A tyrosine sits on a helix of our target, beside a strand whose backbone is available for pairing. The target is a universal stress protein from Bacillota, and we approach it with a 63-residue minibinder.

Here is the target: MFNKVLVCTDGSETAIGAAEYAVELKKIFPAVDVVVVSVASTTLEACDICVGAFEIPIDHSDRMNAELKHYSRLKLERAVSVFEAAGQKVTSVLLQGDPGTEIAKYAEQESIDHIIIGSRGMGALGRMFLGSVAQKILSLVKCTVTVIKVR

And here is the starting binder: GKIRVRIKREDGNLFLYIYEDGELKKIIPVPLKYAKDVEIIYLPKIKIIIEISPDDDEVEIEL

Modelled complex:
């Protein structure tokens, strides 16, 4: 059925467009439970450039992790504000880890039955352009996914 | 199993009724103004792309 919907946000205009689409879905089915999720990447992903030359000690990266979490919360709040501007209340969740893996795990654990993903344009090739995180989500989840072209 | 999709237009929205082996499994709403901007992936093997005729209030497709 269509009872619990997950909207993934990285704070981009594409993710905001996906949130706007979800606002319209919730107008159609007001009882639907909408969850907005953002993922704070791990320190290793944030330092991918450093892997070949230098490594940042994990115990000295506590400030970097706090900054990544703060930035992820701002992205989450931006997407939540789309629903608030429409008078809608939604659940927001901050996860930590690899974005595609953590989102797929959350969807299974929380019995999400539908995921909304934004895509920027079909481009000249006539296909939706999906980033690596979105492609990973599509490869891992078992629930229905809507890809919405954001203009 | 056999998958059947019934699409019904109502009050500026589309409703996709998805049946598996005769049993209703999903009702997916799509605002009409977004119909050409979405691709719906139902079970990783099936992609649904919506094309709407102005004259159609209800369409049924068997896959």
């Amino acid at each position: 059925m269509f009872n619990k919907v997950l909207v993934c946000t990285d704070g981009s205009e594409t993710a905001i467009g996906a949130a706007e689409y979800a606002v319209e879905l919730k107008k159609i089915f007001p009882a639907v439970d909408v969850v907005v999720v953002s993922v704070a990447s791990t320190t290793l992903e944030a330092c991918d450039i450093c892997v070949g030359a230098f490594e940042i000690p994990i115990d000295h990266s506590d400030r970097m992790n706090a900054e990544l979490k703060h930035y992820s919360r701002l992205k989450l709040e931006r997407a939540v504000s789309v629903f608030e501007a429409a008078g809608q209340k939604v659940t927001s969740v901050l996860l930590q880890g690899d974005p595609g893996t953590e989102i797929a795990k959350y969807a299974e654990q929380e019995s999400i039955d539908h995921i909304i993903i934004g895509s920027r344009g079909m481009g000249a090739l006539g296909r939706m352009f999906l980033g690596s995180v979105a492609q990973k989500i599509l490869s891992l989840v078992k629930c229905t996914v809507t890809v919405i072209k954001v203009r | 199993g056999k998958i059947r999709v019934r699409i019904k237009r109502e009050d500026g929205n589309l409703f996709l009724y998805i049946y598996e082996d005769g049993e209703l499994k999903k009702i997916i709403p799509v605002p009409l103004k977004y119909a050409k901007d979405v691709e719906i992936i139902y079970l990783p093997k099936i992609k649904i792309i919506i094309e709407i005729s102005p004259d159609d209030d209800e369409v049924e497709i068997e896959l």

Every structure and every effect on binding that follows is computed, not measured.

That tyrosine is the target's Y21, and the binder's P31, Y34 and V38 gather around it. Binder residues D37, E39 and I41 form backbone hydrogen bonds with target K149, V147 and V145, while binder F15 and P29 rest against target I28 and F29. Each trial changes the best binder so far, which we call the baseline.

We begin with L to Q at position 43, which appears in the model to enhance binding. The leucine, on the binder's fourth strand, only grazes target K142, whereas glutamine settles against K142 and C143. A polar side chain may suit this loop's edge better. Q43 joins the baseline.

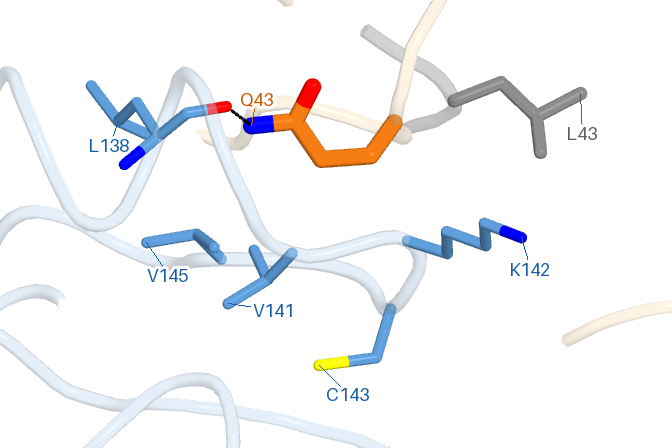
L to Q at position 43 near target K142 and C143, with the old side chain gray, the new orange and target residues blue. In every panel, a dashed line is a polar contact in that particular model; the description keeps to bonds found in a majority of the models.

Next come F to M at position 15, L to F at 24, Y to N at 34 and Y to N at 42. This variant is expected to bind far worse. It gives up the rings that meet target I28, F29 and Y21, but it cannot be placed reliably, and we cannot single out one change.

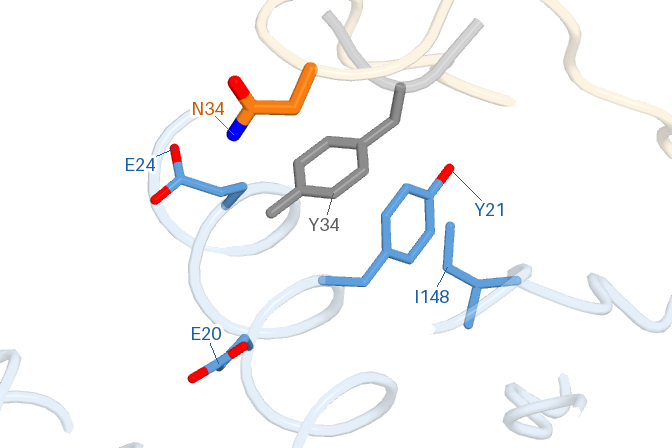
Y to N at position 34, laid onto the baseline's pose, near target Y21, E24 and I148.

With F to V at position 15, K to R at 26, I to L at 40 and I to T at 41, the binder is predicted to associate much less readily. V15 loses target I28 and F29, while R26 and L40 only brush the surface. T41 keeps its backbone bond, so looser side-chain contacts may be responsible.

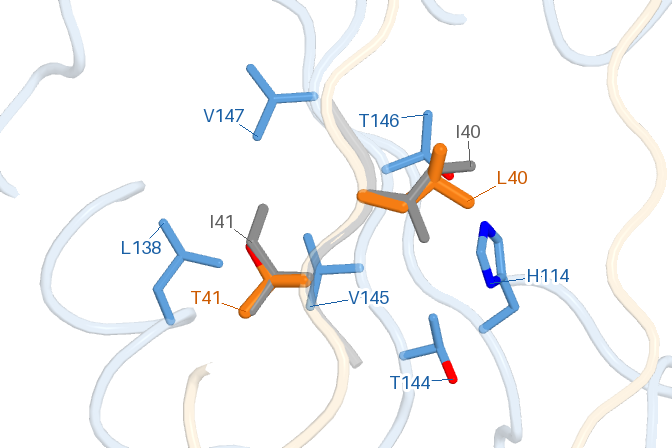
I to T at position 41 and I to L at 40, near target L138, V145 and T146.

According to the prediction, I to L at position 52 binds about as well as the baseline. Neither side chain engages the target from this loop, and isoleucine stays.

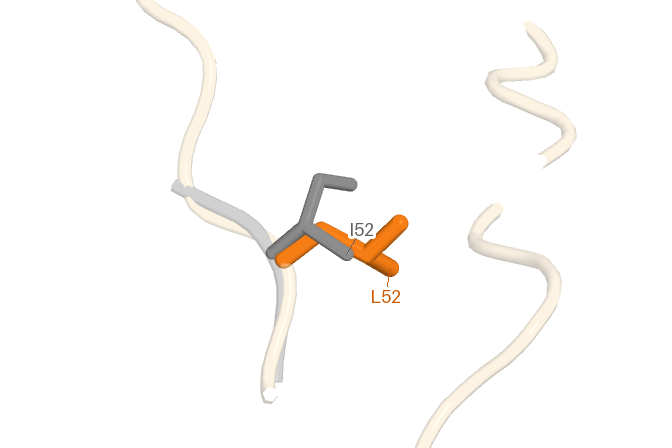
I to L at position 52, with no target residue nearby.

Now we model E to V at position 23, and binding appears essentially unaffected. This third-strand position makes no lasting target contact, charged or not. Glutamate stays.

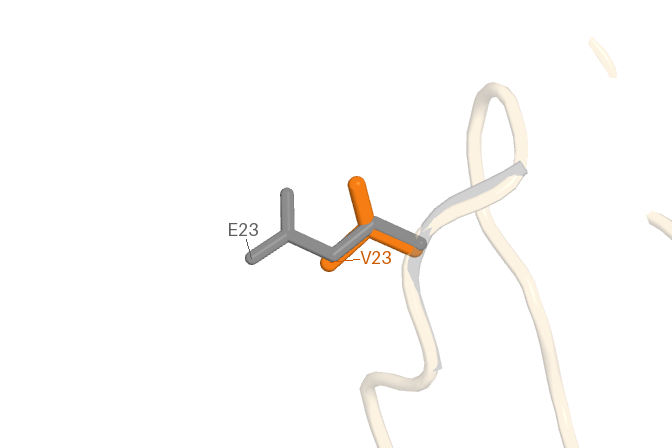
E to V at position 23, with no target residue nearby.

Take I to V at position 27, P to T at 31, Y to N at 34 and V to M at 38. Predicted binding is far worse. M38 keeps valine's partners, but T31 and N34 both let go of the target helix carrying Y21. Binder P29 and L32 pick up contacts there, apparently without making up the loss.

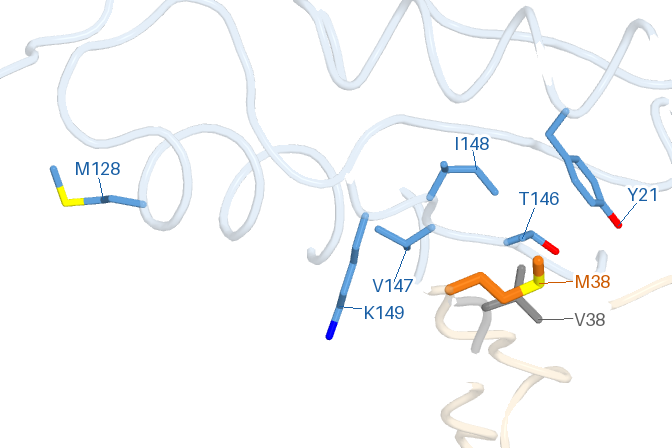
V to M at position 38, near target Y21, T146 and I148.

With K to E at position 26, the modelled binder associates about as readily as the baseline. On the third strand, lysine hydrogen-bonds to the backbone of target M1 and D113; glutamate bonds to target T144 instead. It looks like an even trade, and the baseline stands.

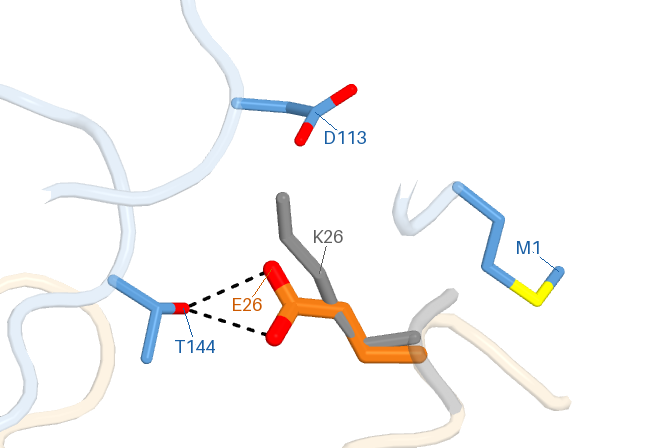
K to E at position 26, near target M1, D113 and T144.

For E to V at position 39, the prediction is little different from the baseline. Valine preserves the contact with target M128 and the backbone bond to V147, suggesting that the charge is dispensable here. We keep glutamate.

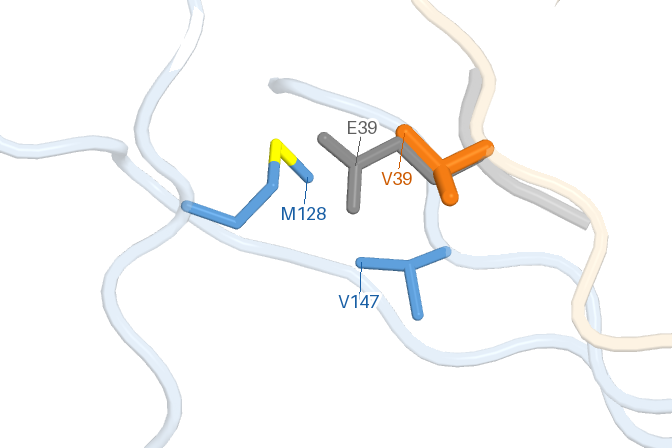
E to V at position 39, near target M128 and V147.

Then we model E to W at position 39, which appears to impair binding severely. The backbone bond survives, but tryptophan leaves target M128 for M122, V147 and K149. Perhaps the ring is too large to sit where glutamate and valine do. New contacts alone need not mean a better design.

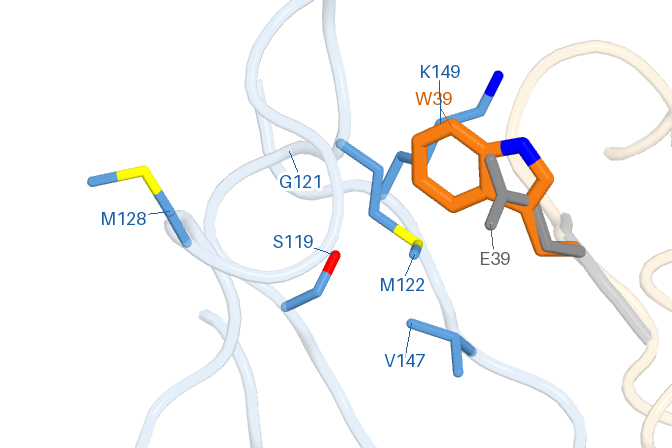
E to W at position 39, near target M122, M128, V147 and K149.

The variant with I to S at position 40 is expected to bind far worse. Isoleucine lies against target T146, and serine hydrogen-bonds to it instead. Nonpolar bulk is probably worth more here than a bond that water could also supply.

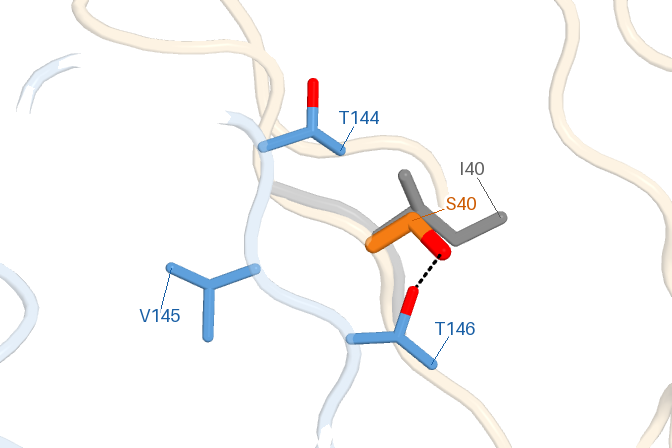
I to S at position 40, near target T144, V145 and T146.

Combine L to F at position 24, K to E at 26, E to K at 51 and L to F at 63, and the binder is predicted to associate more readily. F24 keeps leucine's contact with target M1, E26 again switches to target T144, and positions 51 and 63 stay off the interface. Binder P44 now nestles against target L138, V141 and C143, which may help. E26 alone was neutral, and no single change can claim the gain. All four enter the baseline.

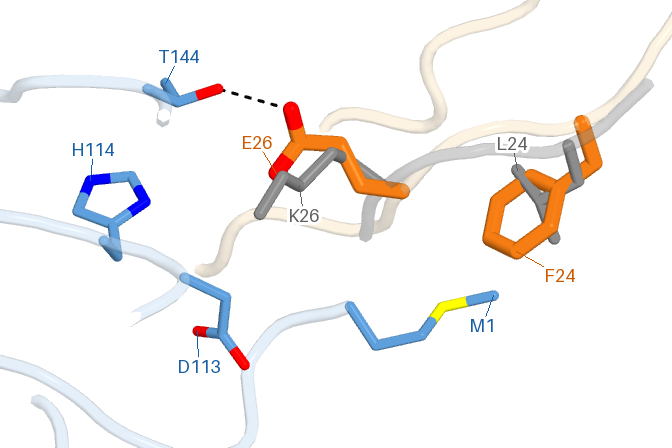
K to E at position 26 and L to F at 24, near target M1, D113 and T144.

We return to E to V at position 23, and the prediction roughly matches the new baseline. There is still no stable target contact, so glutamate remains.

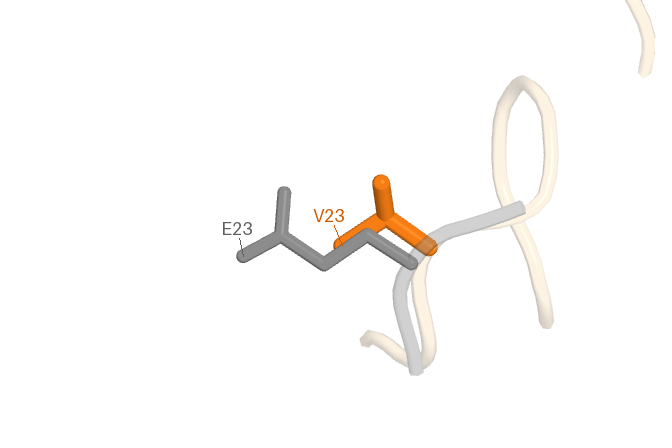
E to V at position 23, with no target residue in view.

Here we model K to Y at position 25, E to L at 39, I to L at 41 and I to F at 49, and binding appears greatly impaired. Both leucines keep their backbone bonds, but the salt bridge that E39 makes to target R127 in this baseline disappears. Binder V38 also loses target I148, and binder P44 loses target L138 and V141. Any of these might contribute.

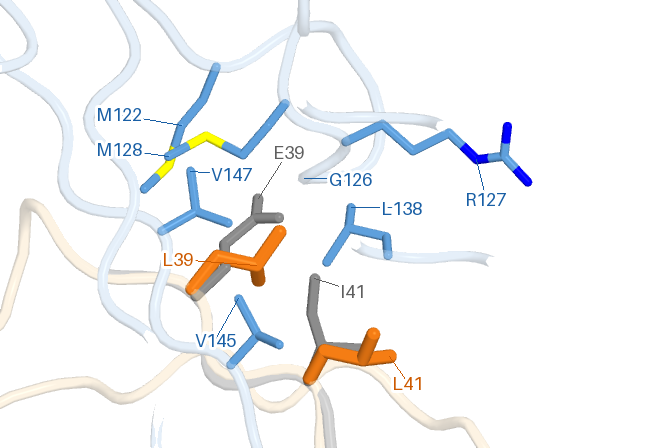
E to L at position 39 and I to L at 41, near target R127, M128 and L138.

Consider E to P at position 26, P to A at 31, D to K at 37 and I to V at 41. Computed binding is far worse. All four original residues touch the target, D37 through a salt bridge to target R151 that lysine could not make. With no dependable placement of the variant, the cause remains open.

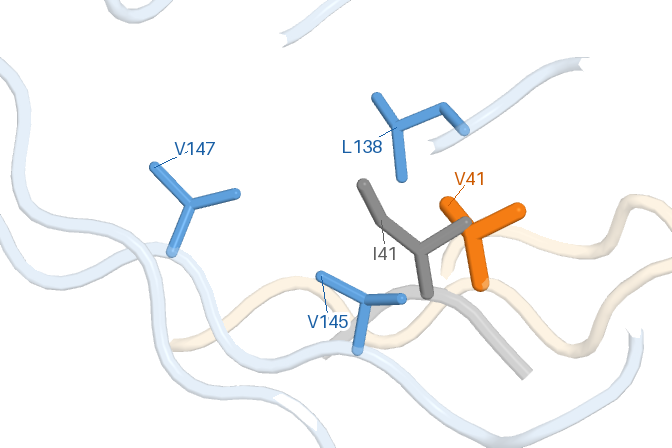
I to V at position 41, laid onto the baseline's pose, near target L138, V145 and V147.

With I to K at position 27, the binder is expected to associate much less readily. Isoleucine skims target F2 and F29; lysine presses against F29, and binder P44 loses its hold on target L138, V141 and C143. A charge beside this nonpolar patch may be costly.

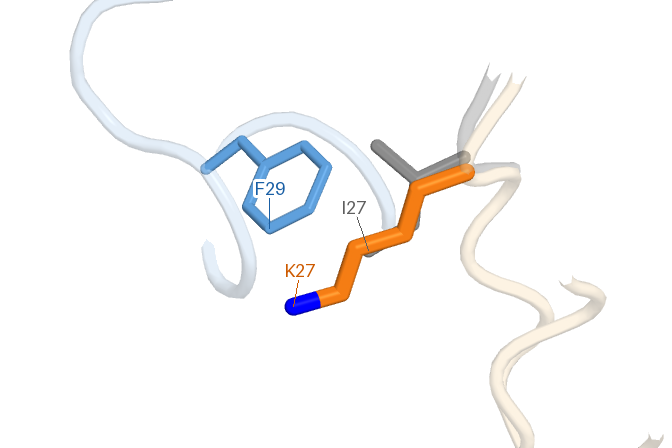
I to K at position 27, near target F29.

According to the prediction, E to D at position 26 binds worse than the baseline. The hydrogen bond moves from target T144 to H114, and binder P44 loses the same contacts. The charge is unchanged, so shorter reach is a plausible cause.

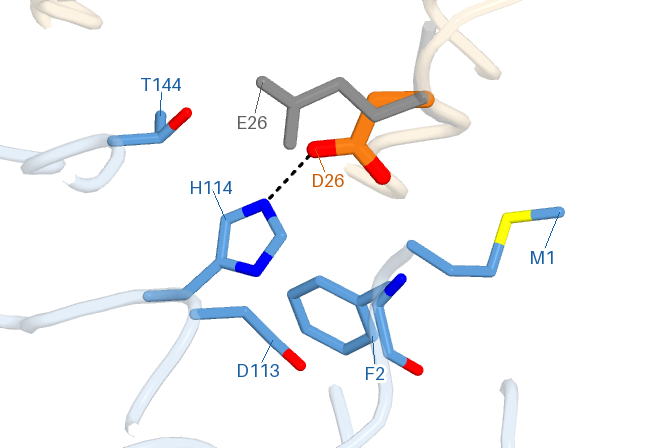
E to D at position 26, near target H114 and T144.

When we model V to F at position 38, binding appears to suffer badly. Valine fits among target Y21, T146 and I148. A ring may overfill that space, though the variant yields no trustworthy structure to confirm it.

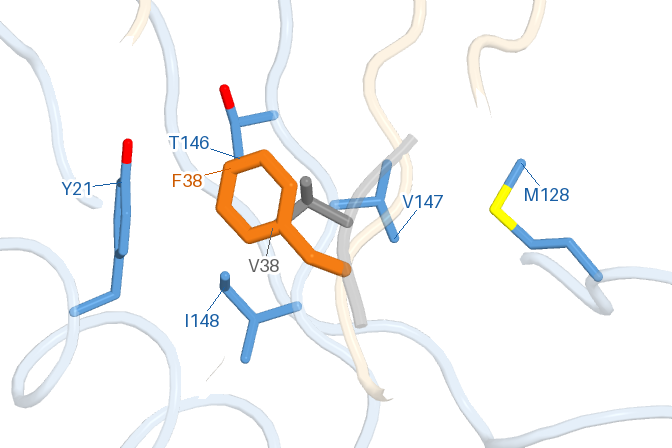
V to F at position 38, near target Y21, T146 and I148.

The variant with K to G at position 47 is predicted to bind better. Neither residue holds on to the target from this loop, and binder K33 and Y34 lose touch with target E24, so the contacts do not explain the gain. Glycine may let the loop turn more comfortably. We keep it.

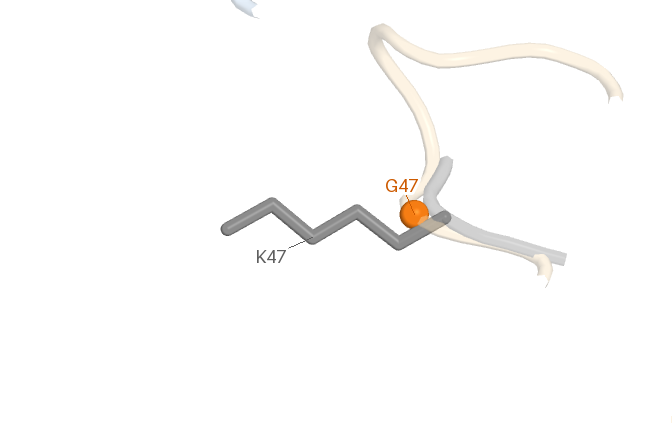
K to G at position 47, with no target residue nearby.

Our best design therefore carries F24, E26, Q43, G47, K51 and F63, and is predicted to bind far better than the start, with a confidently modelled interface.

Here is its sequence: GKIRVRIKREDGNLFLYIYEDGEFKEIIPVPLKYAKDVEIIYQPKIGIIIKISPDDDEVEIEF

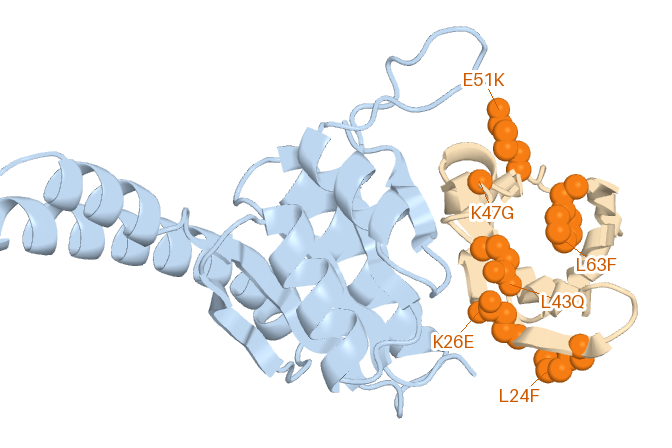
The whole final complex, with the target pale blue, the binder pale orange and side chains that differ from the start as orange spheres.

So what does this target want? The predictions favor a binder that pairs its backbone, through positions 37, 39 and 41, with the target's last strand. Along that stretch they favor compact valine at 38, nonpolar isoleucine at 40 and a side chain at 39 that lies against target M128, where glutamate can also reach R127.

They also favor keeping the binder's F15, P29, P31 and Y34 over the target surface from Y21 to F29, and its I41 against target L138, although none of these was changed alone. At the edges, the best prediction has glutamate at 26 reaching target T144, glutamine at 43, P44 seated near target L138 and glycine at 47. What they advise against is a large ring at 38 or 39, serine at 40, lysine at 27 and a shortened acid at 26.